The binder, a nanobody, covered a surface made up of a short stretch of helix, several strands and their connecting loops on an Hfq-related domain-containing protein from Cyanophyceae. The complexes were all computer models, so the binding outcomes drawn from them were predictions, not measurements.

Target sequence: MAITDFDTSLPSIRQVQNLIKQAAALDFKLVTGDLIKGRILWQDPDCICVVDENSQQITIWKSAIAYFKSVNG

Starting nanobody: QVQLVESGGGLVQPGGSLRLSCAASRSISSLHYVGWYRQAPGKERESVASHFSGGPALYADSVKGRFTISRDNAKNTVYLQMNSLKPEDTAVYYCTTLELGTPSFSWGQGTQVTVSS

Predicted complex (target, then binder):
């Protein structure tokens, strides 16, 4: 249960919501240099949960993401 | 809240096949995510297969090429076809789902699969 309100008027929140709906394949580059490949299962104010190519769930703190991008078709 | 009921488990010899079923209390076409998990005695529950509505099927490395997740919207049922079963596949199998926009997973009660010679 989130402690703070989830502001759906923000473009970044709406972008992630659309990517969840589309089950879009994404690459997440973490500030650690790690690359995570997967699809977003859910988000909350602080986290994004991703299902990777091996069906494993990975919860990523949003602050640890340097950037993410769509995987080219 | 979606209610899920698994069936189709049983005792099978190594190399055999089973098809698990997961009946849902409402239309599965509205379920964003469905998944199969398993838990062996003394181990943590692990993801086996995932299927996103309108998206791909994804599998754990240990079951790729042997297991297939599918949906039958007309029967309101999610399936897990398990081929070439190994003793390591022995576990209680659970289906799970997540609706778009909800953080809460729904889980079934599980069905036992035992693979032994």
């Amino acid at each position: 249960m989130a402690i703070t309100d989830f502001d759906t008027s923000l473009p970044s929140i709406r972008q992630v919501q659309n990517l969840i709906k589309q089950a879009a394949a994404l690459d997440f580059k973490l500030v650690t240099g790690d690359l995570i490949k997967g699809r977003i299962l859910w988000q909350d104010p602080d986290c994004i949960c991703v299902v990777d190519e091996n069906s494993q769930q990975i919860t990523i703190w949003k602050s640890a993401i340097a950037y993410f991008k769509s995987v080219n078709g | 809240q979606v209610q899920l009921v698994e069936s189709g488990g049983g005792l099978v010899q190594p190399g055999g096949s089973l098809r698990l079923s997961c009946a849902a209390s409402r239309s599965i076409s509205s379920l964003h995510y469905v998944g199969w998990y398993r838990q062996a005695p003394g181990k943590e529950r692990e993801s086996v297969a995932s299927h996103f509505s309108g998206g791909p099927a994804l599998y754990a490395d240990s079951v790729k090429g042997r297991f297939t997740i599918s949906r039958d919207n007309a029967k309101n049922t999610v399936y897990l076809q398990m081929n070439s079963l190994k003793p390591e596949d022995t576990a209680v199998y659970y289906c799970t789902t997540l609706e778009l926009g909800t953080p809460s997973f729904s889980w079934g009660q599980g069905t036992q699969v035992t693979v032994s010679s």

Residues were numbered sequentially along each chain, not by an antibody scheme. Each design was made from, and compared with, the best one so far, called the parent sequence.

The first design set Leu58 to Ser, Tyr59 to Thr and Phe105 to Leu against the starting nanobody, and the predicted advantage lay heavily with the parent. In CDR2, Ser58 met the target's Glu53 instead of Ser55, while position 59 stayed peripheral. In CDR3, Phe105 had rested on the target's Leu41 and Trp42, but leucine only grazed Leu41 and Gln57. Losing that hydrophobic cover plausibly contributed.

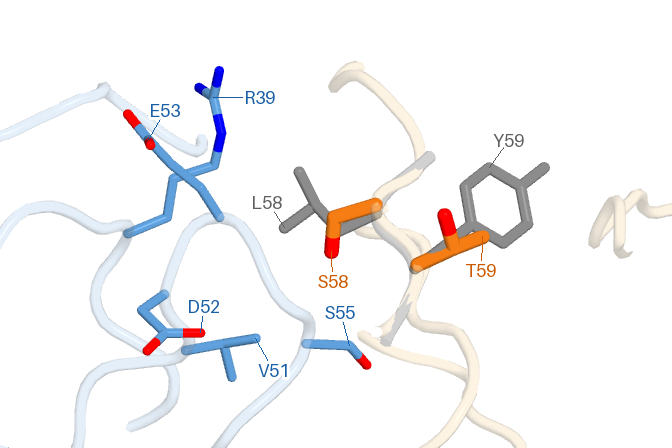
Leu58 to Ser and Tyr59 to Thr near the target's Glu53 and Ser55, with old side chains gray, new ones orange and target residues blue. Here and below, any dashes link polar atoms that lie close in one sampled model; a bond that most other predictions lack is treated as absent in the text.

There was reason to expect that Tyr33 to His with Phe52 to Asn made binding much weaker. No reliable complex emerged. Tyr33 in CDR1 had leaned on the target's Leu41, and Phe52 in CDR2 had spanned Ala23, Arg39, Leu41 and Val51. Smaller, more polar side chains probably suited this largely nonpolar patch poorly.

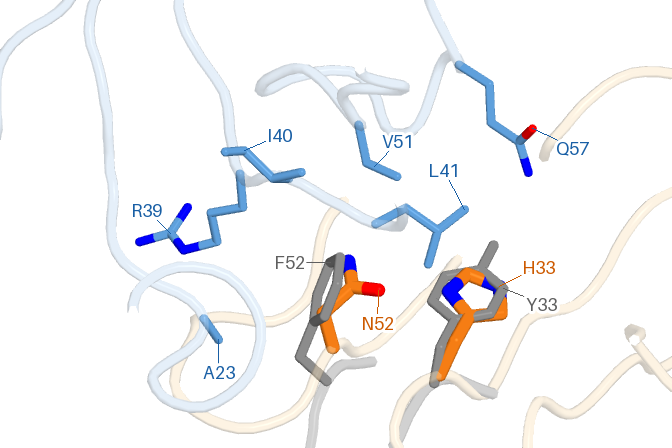
Tyr33 to His and Phe52 to Asn, superimposed on the parent's pose, near the target's Ala23, Arg39, Leu41 and Val51.

With His32 to Ile and Tyr59 to Gln, the complex was predicted to form more readily. His32 in CDR1 had touched the target's Ile20 and hydrogen-bonded to its backbone. Isoleucine lay against Lys21 instead, whose long aliphatic stem can accommodate a nonpolar neighbor. Gln59 remained peripheral, and the binder's Gly101 gained a backbone hydrogen bond with the target's Gln43. Both substitutions were carried forward.

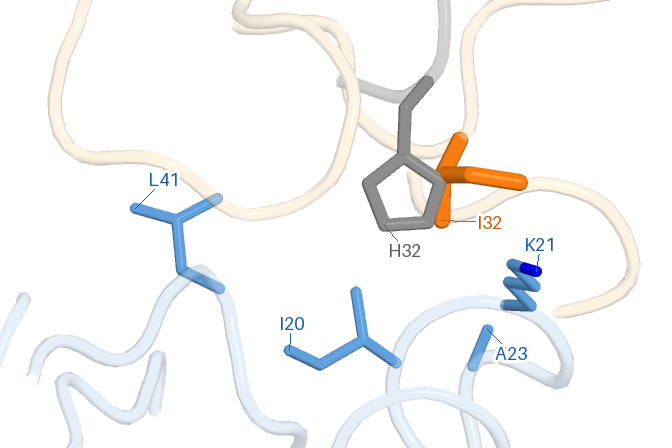
His32 to Ile beside the target's Ile20 and Lys21.

Carrying Val34 to Met, Gly54 to Asn and Pro56 to Ala, the binder likely ranked above its parent. Neither Gly54 nor Val34 had held a steady contact, and Met34 made none either. The new CDR2 asparagine, however, rested on the target's Ala23 and hydrogen-bonded to the backbone of Gln22 and Ala23. Ala56 kept proline's contact with the target's Arg39. Elsewhere, the binder's Leu100 gained contact with Lys21, while the Gly101 bond disappeared, as did contacts from Phe52 to Leu41 and Leu58 to Glu53. The asparagine offered the most visible explanation, though it was not tested alone. All three substitutions entered the parent sequence.

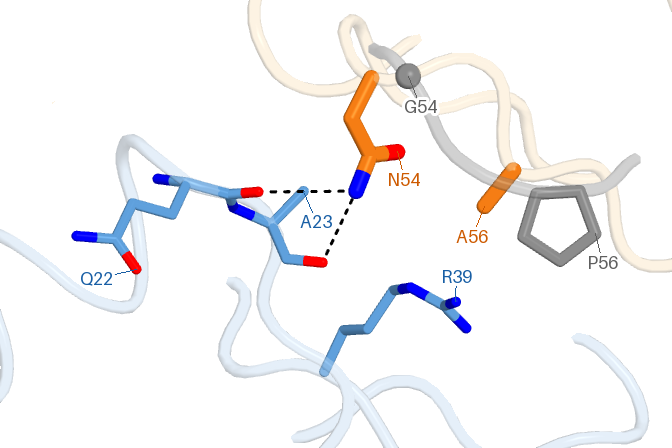
Gly54 to Asn and Pro56 to Ala with the target's Gln22, Ala23 and Arg39.

Ser53 to Asn with Gln59 to Tyr, compared with that parent, came out as a predicted tie. Both CDR2 positions only skimmed the target before and after, and the binder's Asn54 stopped resting on Ala23. The parent was retained.

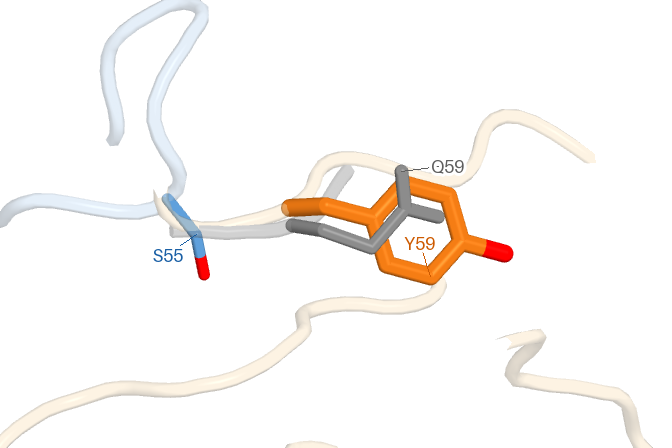
Gln59 to Tyr near the target's Ser55.

Tyr33 to Arg, Ser53 to Tyr and Phe105 to Met together were expected to weaken binding greatly. The model found no convincing placement. Tyr33 and Phe105 had both lain against the target's Leu41, whereas Ser53 had merely brushed Lys21. Replacing those rings with flexible chains, one of them charged, may have undermined the hydrophobic contact.

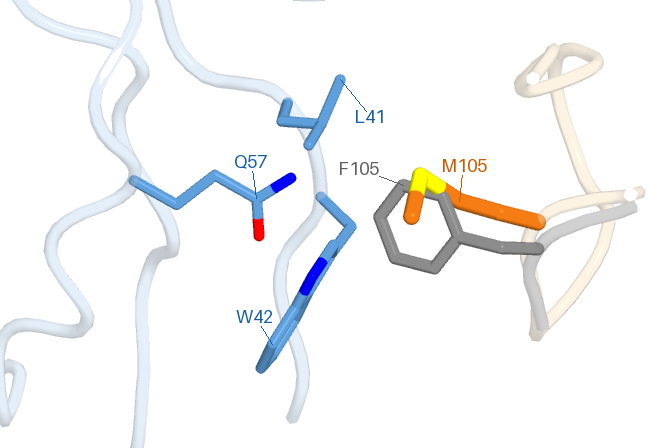
Phe105 to Met, superimposed on the parent's pose, near the target's Leu41, Trp42 and Gln57.

When Ser53 to Tyr was paired with Leu100 to Gln, the complex was predicted to form less readily. Tyr53 reached the target's Lys21 and hydrogen-bonded to its backbone. However, Gln100 in CDR3 gave up leucine's contact with that lysine, as did the binder's Ile32, and the binder's Asn54 no longer rested on Ala23. The new bond apparently did not repay those losses.

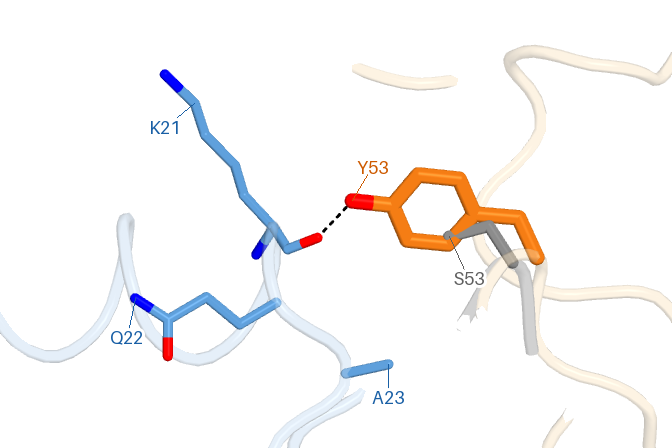
Ser53 to Tyr beside the target's Lys21, Gln22 and Ala23.

With Ser50 to Asp, Asn54 to Arg and Leu58 to Ile, the binder likely fell far below its parent. No dependable binding geometry was found. Ser50 in CDR2 had hydrogen-bonded to the target's Ser55 through both backbone and side chain, Leu58 had rested on that same serine, and the binder's Asn54 had held the backbone of Gln22 and Ala23. Adding charge at such closely fitted polar sites may have been costly.

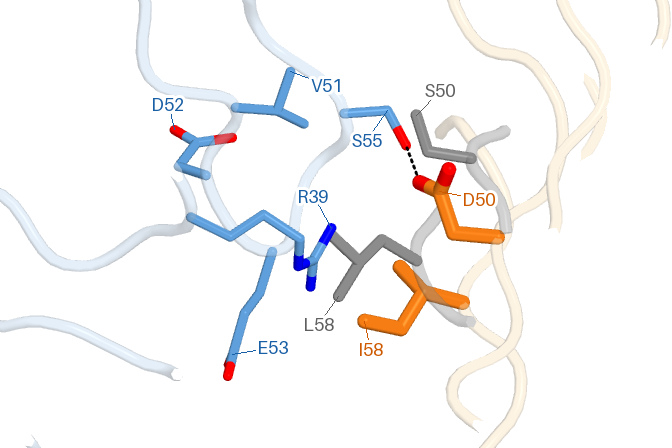
Ser50 to Asp and Leu58 to Ile near the target's Val51, Glu53 and Ser55.

Asn54 to Tyr plus Phe105 to Trp, weighed against the parent sequence, left the parent with a large predicted advantage. Tyr54 touched the target's Gln22 but lacked asparagine's backbone hydrogen bonds and its contact with Ala23. Trp105 kept Leu41 and also reached Gln57. The lost bonds were a plausible cause, although the bulkier tryptophan could have contributed.

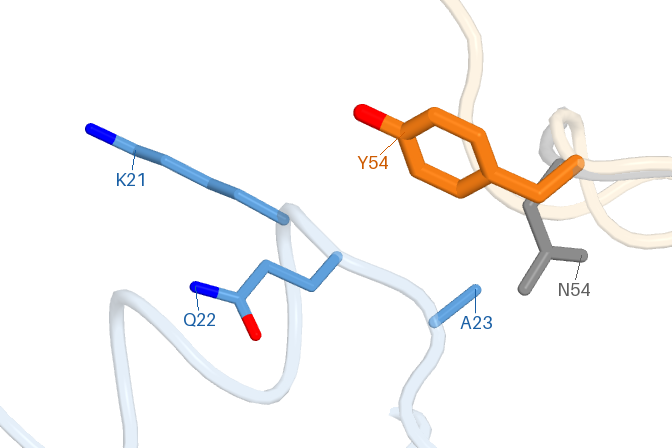
Asn54 to Tyr next to the target's Lys21, Gln22 and Ala23.

There were grounds to expect that Gln59 to Tyr with Ser104 to Pro made binding stronger. The contacts did not explain this: position 59 still only skirted the target's Glu53, Asn54 and Ser55, and position 104 had no steady partner before or after. Proline restricts backbone motion and may have stiffened CDR3 usefully, but it was not tested alone. This design became the parent sequence.

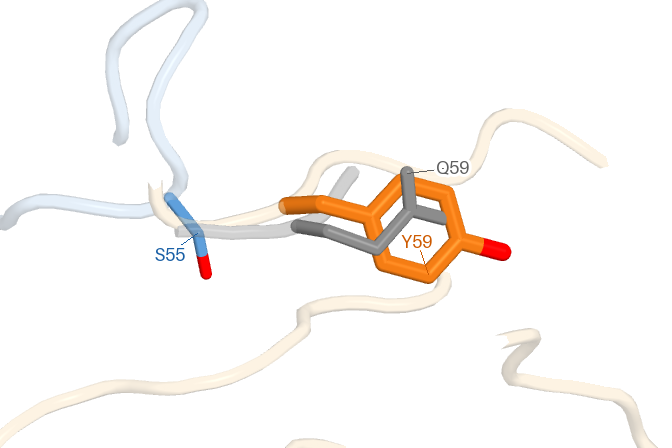
Gln59 to Tyr shown with the target's Ser55.

After Ile32 to Tyr and Ala56 to Thr, the modeled complex was expected to form less readily. Tyr32 left the target's Lys21, lay against Ile20, Ala23 and Leu41, and hydrogen-bonded to the backbone of Ile20 and Ile40. Thr56 kept the contact with Arg39. The richer contacts gave no obvious reason for the decline.

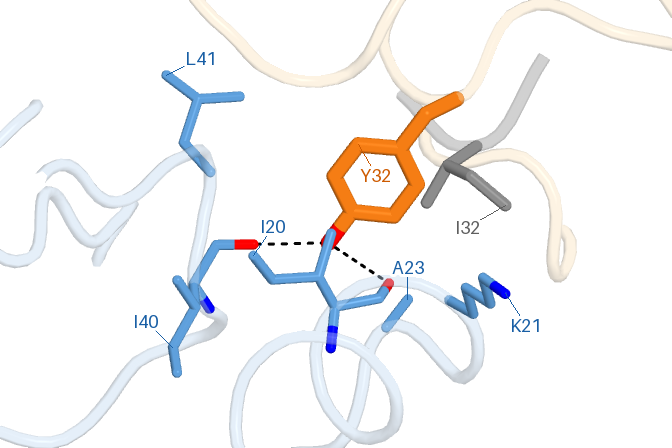
Ile32 to Tyr among the target's Ile20, Lys21, Ala23, Ile40 and Leu41.

With Ser50 to Lys and Tyr59 to Ile, the binder likely ranked well beneath its parent. It could not be placed on the target with confidence. Tyr59 had been marginal, so suspicion fell on the long, charged lysine replacing the serine bonded to the target's Ser55. Since aspartate had also appeared in an unplaceable design, position 50 seemed to need something small and neutral.

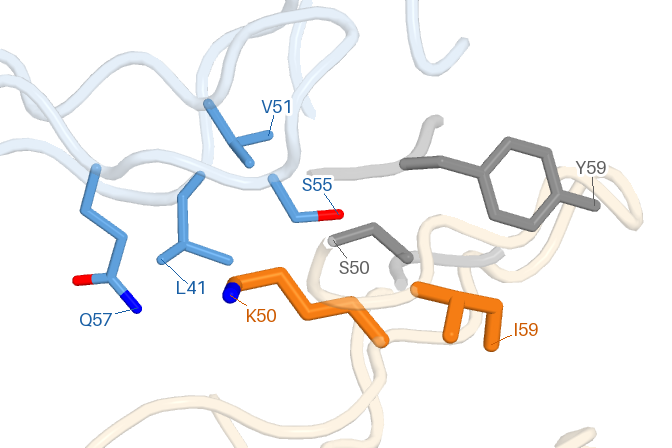
Ser50 to Lys and Tyr59 to Ile near the target's Leu41, Val51, Ser55 and Gln57.

Comparing Ile32 to Phe plus Pro103 to Arg with the parent gave the predicted advantage to the parent. Like tyrosine, Phe32 exchanged the target's Lys21 for Ile20, Ala23 and Leu41. In CDR3, Arg103 formed a salt bridge with Asp44 but abandoned proline's contact with Trp42, and the binder's Lys64 gained a hydrogen bond to the backbone of Glu53. The added polar contacts may have been worth less than proline stacking against an aromatic ring.

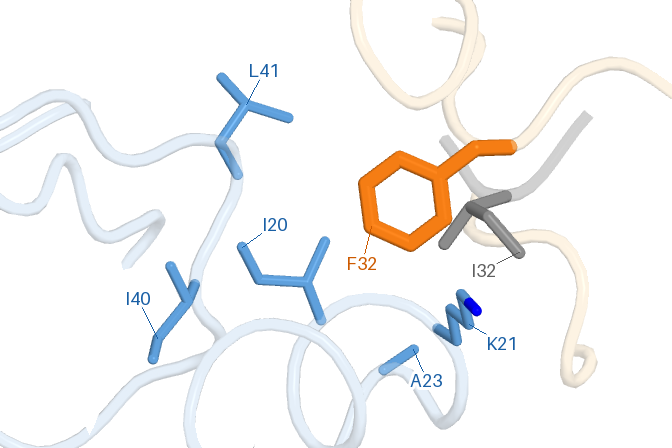
Ile32 to Phe with the target's Ile20, Lys21, Ala23 and Leu41.

Phe52 to Tyr with Leu58 to His gave reason to expect much weaker binding. Tyr52 kept the target's Ala23 and Arg39 but lost Val51, perhaps because its hydroxyl suited that nonpolar spot badly. His58 kept Ser55, added Glu53 and hydrogen-bonded to Arg39. The binder's Ser47 also settled against Ser55, while Ala56 lost Arg39.

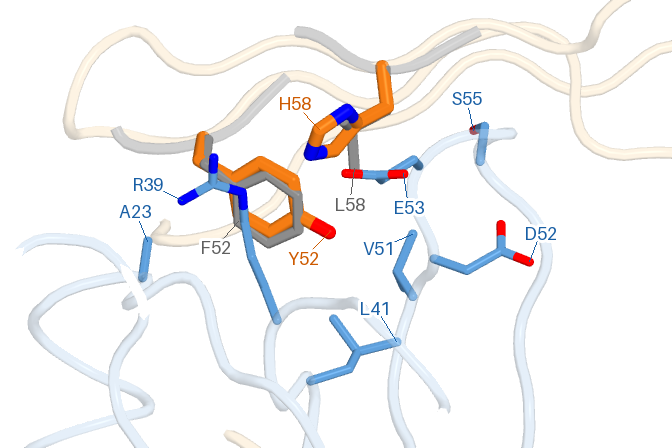
Phe52 to Tyr and Leu58 to His near the target's Ala23, Arg39, Val51, Glu53 and Ser55.

Given Ile32 to Val and Leu58 to Val, the complex was predicted to form about as readily as before. Val32 preserved the contact with the target's Lys21, and Val58 kept Ser55 while adding Glu53, though the binder's Ala56 lost Arg39. Smaller aliphatic side chains appeared to be tolerated here, but the parent stayed unchanged.

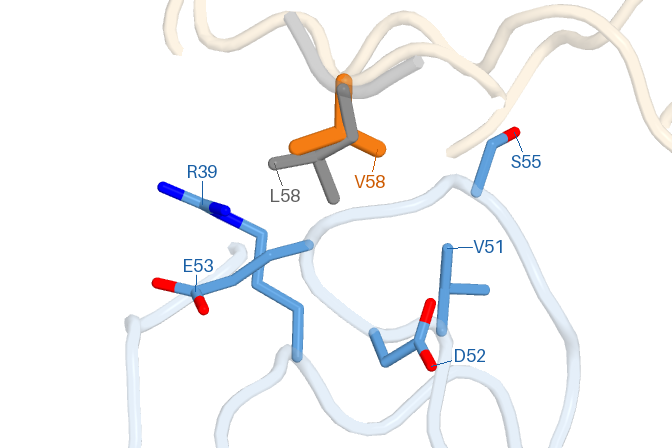
Leu58 to Val beside the target's Glu53 and Ser55.

With Phe52 to Trp and Phe105 to Val, the binder likely ranked below its parent. Trp52 retained the target's Ala23, Arg39 and Val51 and added Leu41, but Val105 no longer reached Leu41. The binder's Asn54 also lost its bond to Gln22, and Ala56 lost Arg39, suggesting that the larger ring displaced its CDR2 neighbors.

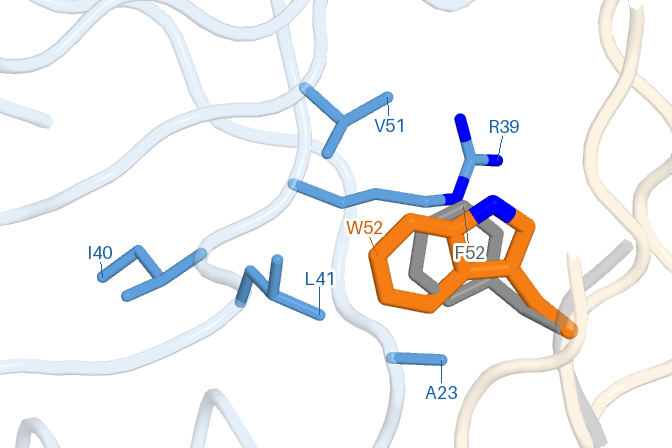
Phe52 to Trp among the target's Ala23, Arg39, Leu41 and Val51.

Phe52 to Trp with Leu98 to Gln, set against the same parent, left the parent ahead in predicted binding. Trp52 made the same contacts as in the previous design, and the binder's Ala56 again lost Arg39. Gln98 in CDR3 still touched the target's Leu41 and Trp42, but placed a polar amide against hydrophobic side chains. Either substitution could have been responsible.

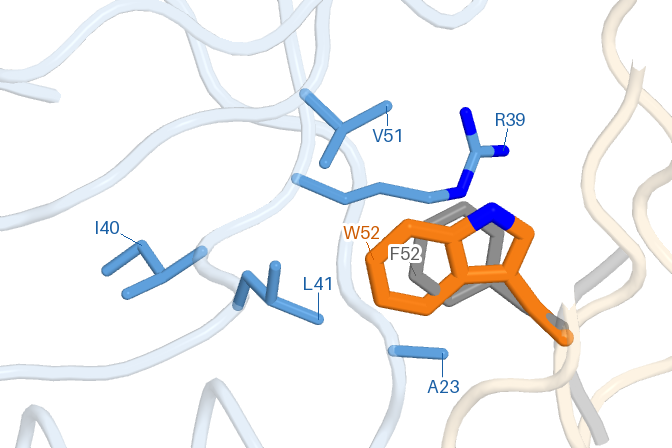
Phe52 to Trp shown with the target's Ala23, Arg39, Ile40, Leu41 and Val51.

The best design overall was therefore the one that introduced Pro104. It carried His32 to Ile, Val34 to Met, Gly54 to Asn, Pro56 to Ala and Ser104 to Pro, with tyrosine restored at 59. Its interface was modeled with confidence, and its predicted binding was far better than the starting nanobody's.

Final sequence: QVQLVESGGGLVQPGGSLRLSCAASRSISSLIYMGWYRQAPGKERESVASHFSNGAALYADSVKGRFTISRDNAKNTVYLQMNSLKPEDTAVYYCTTLELGTPPFSWGQGTQVTVSS

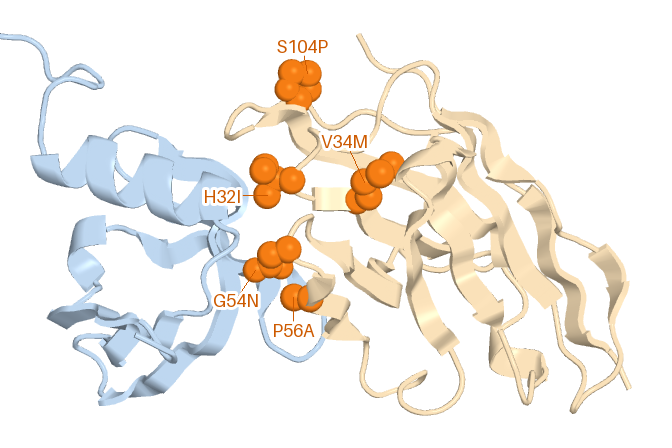
The whole final complex, with the target pale blue, the binder pale orange and side chains that differ from the start as orange spheres.

Although substitutions always came in groups, the predictions favored a consistent arrangement. The target's Leu41 and Trp42 were best covered by hydrophobic binder residues: Tyr33, Leu98, Pro103 and Phe105. Phenylalanine at binder position 52 suited Ala23, Arg39 and Val51, while modest aliphatic side chains at 32 and 58 suited Lys21 and Ser55.

On the polar side, the models favored the binder's Asn54 against the backbone of Gln22 and Ala23, and a small, neutral Ser50 against Ser55. Framework residues, never varied, completed the hydrogen bonding: Tyr37 to Gln57, Ser47 to Ser55 and Gln56, and Ala60 and Lys64 to the target's Asn54. The predictions argued against charge at binder position 50, bulk at 54, large aromatics at 32, polar residues at 58, and replacing Tyr33, Phe52 or Phe105, even where a substitution offered extra contacts.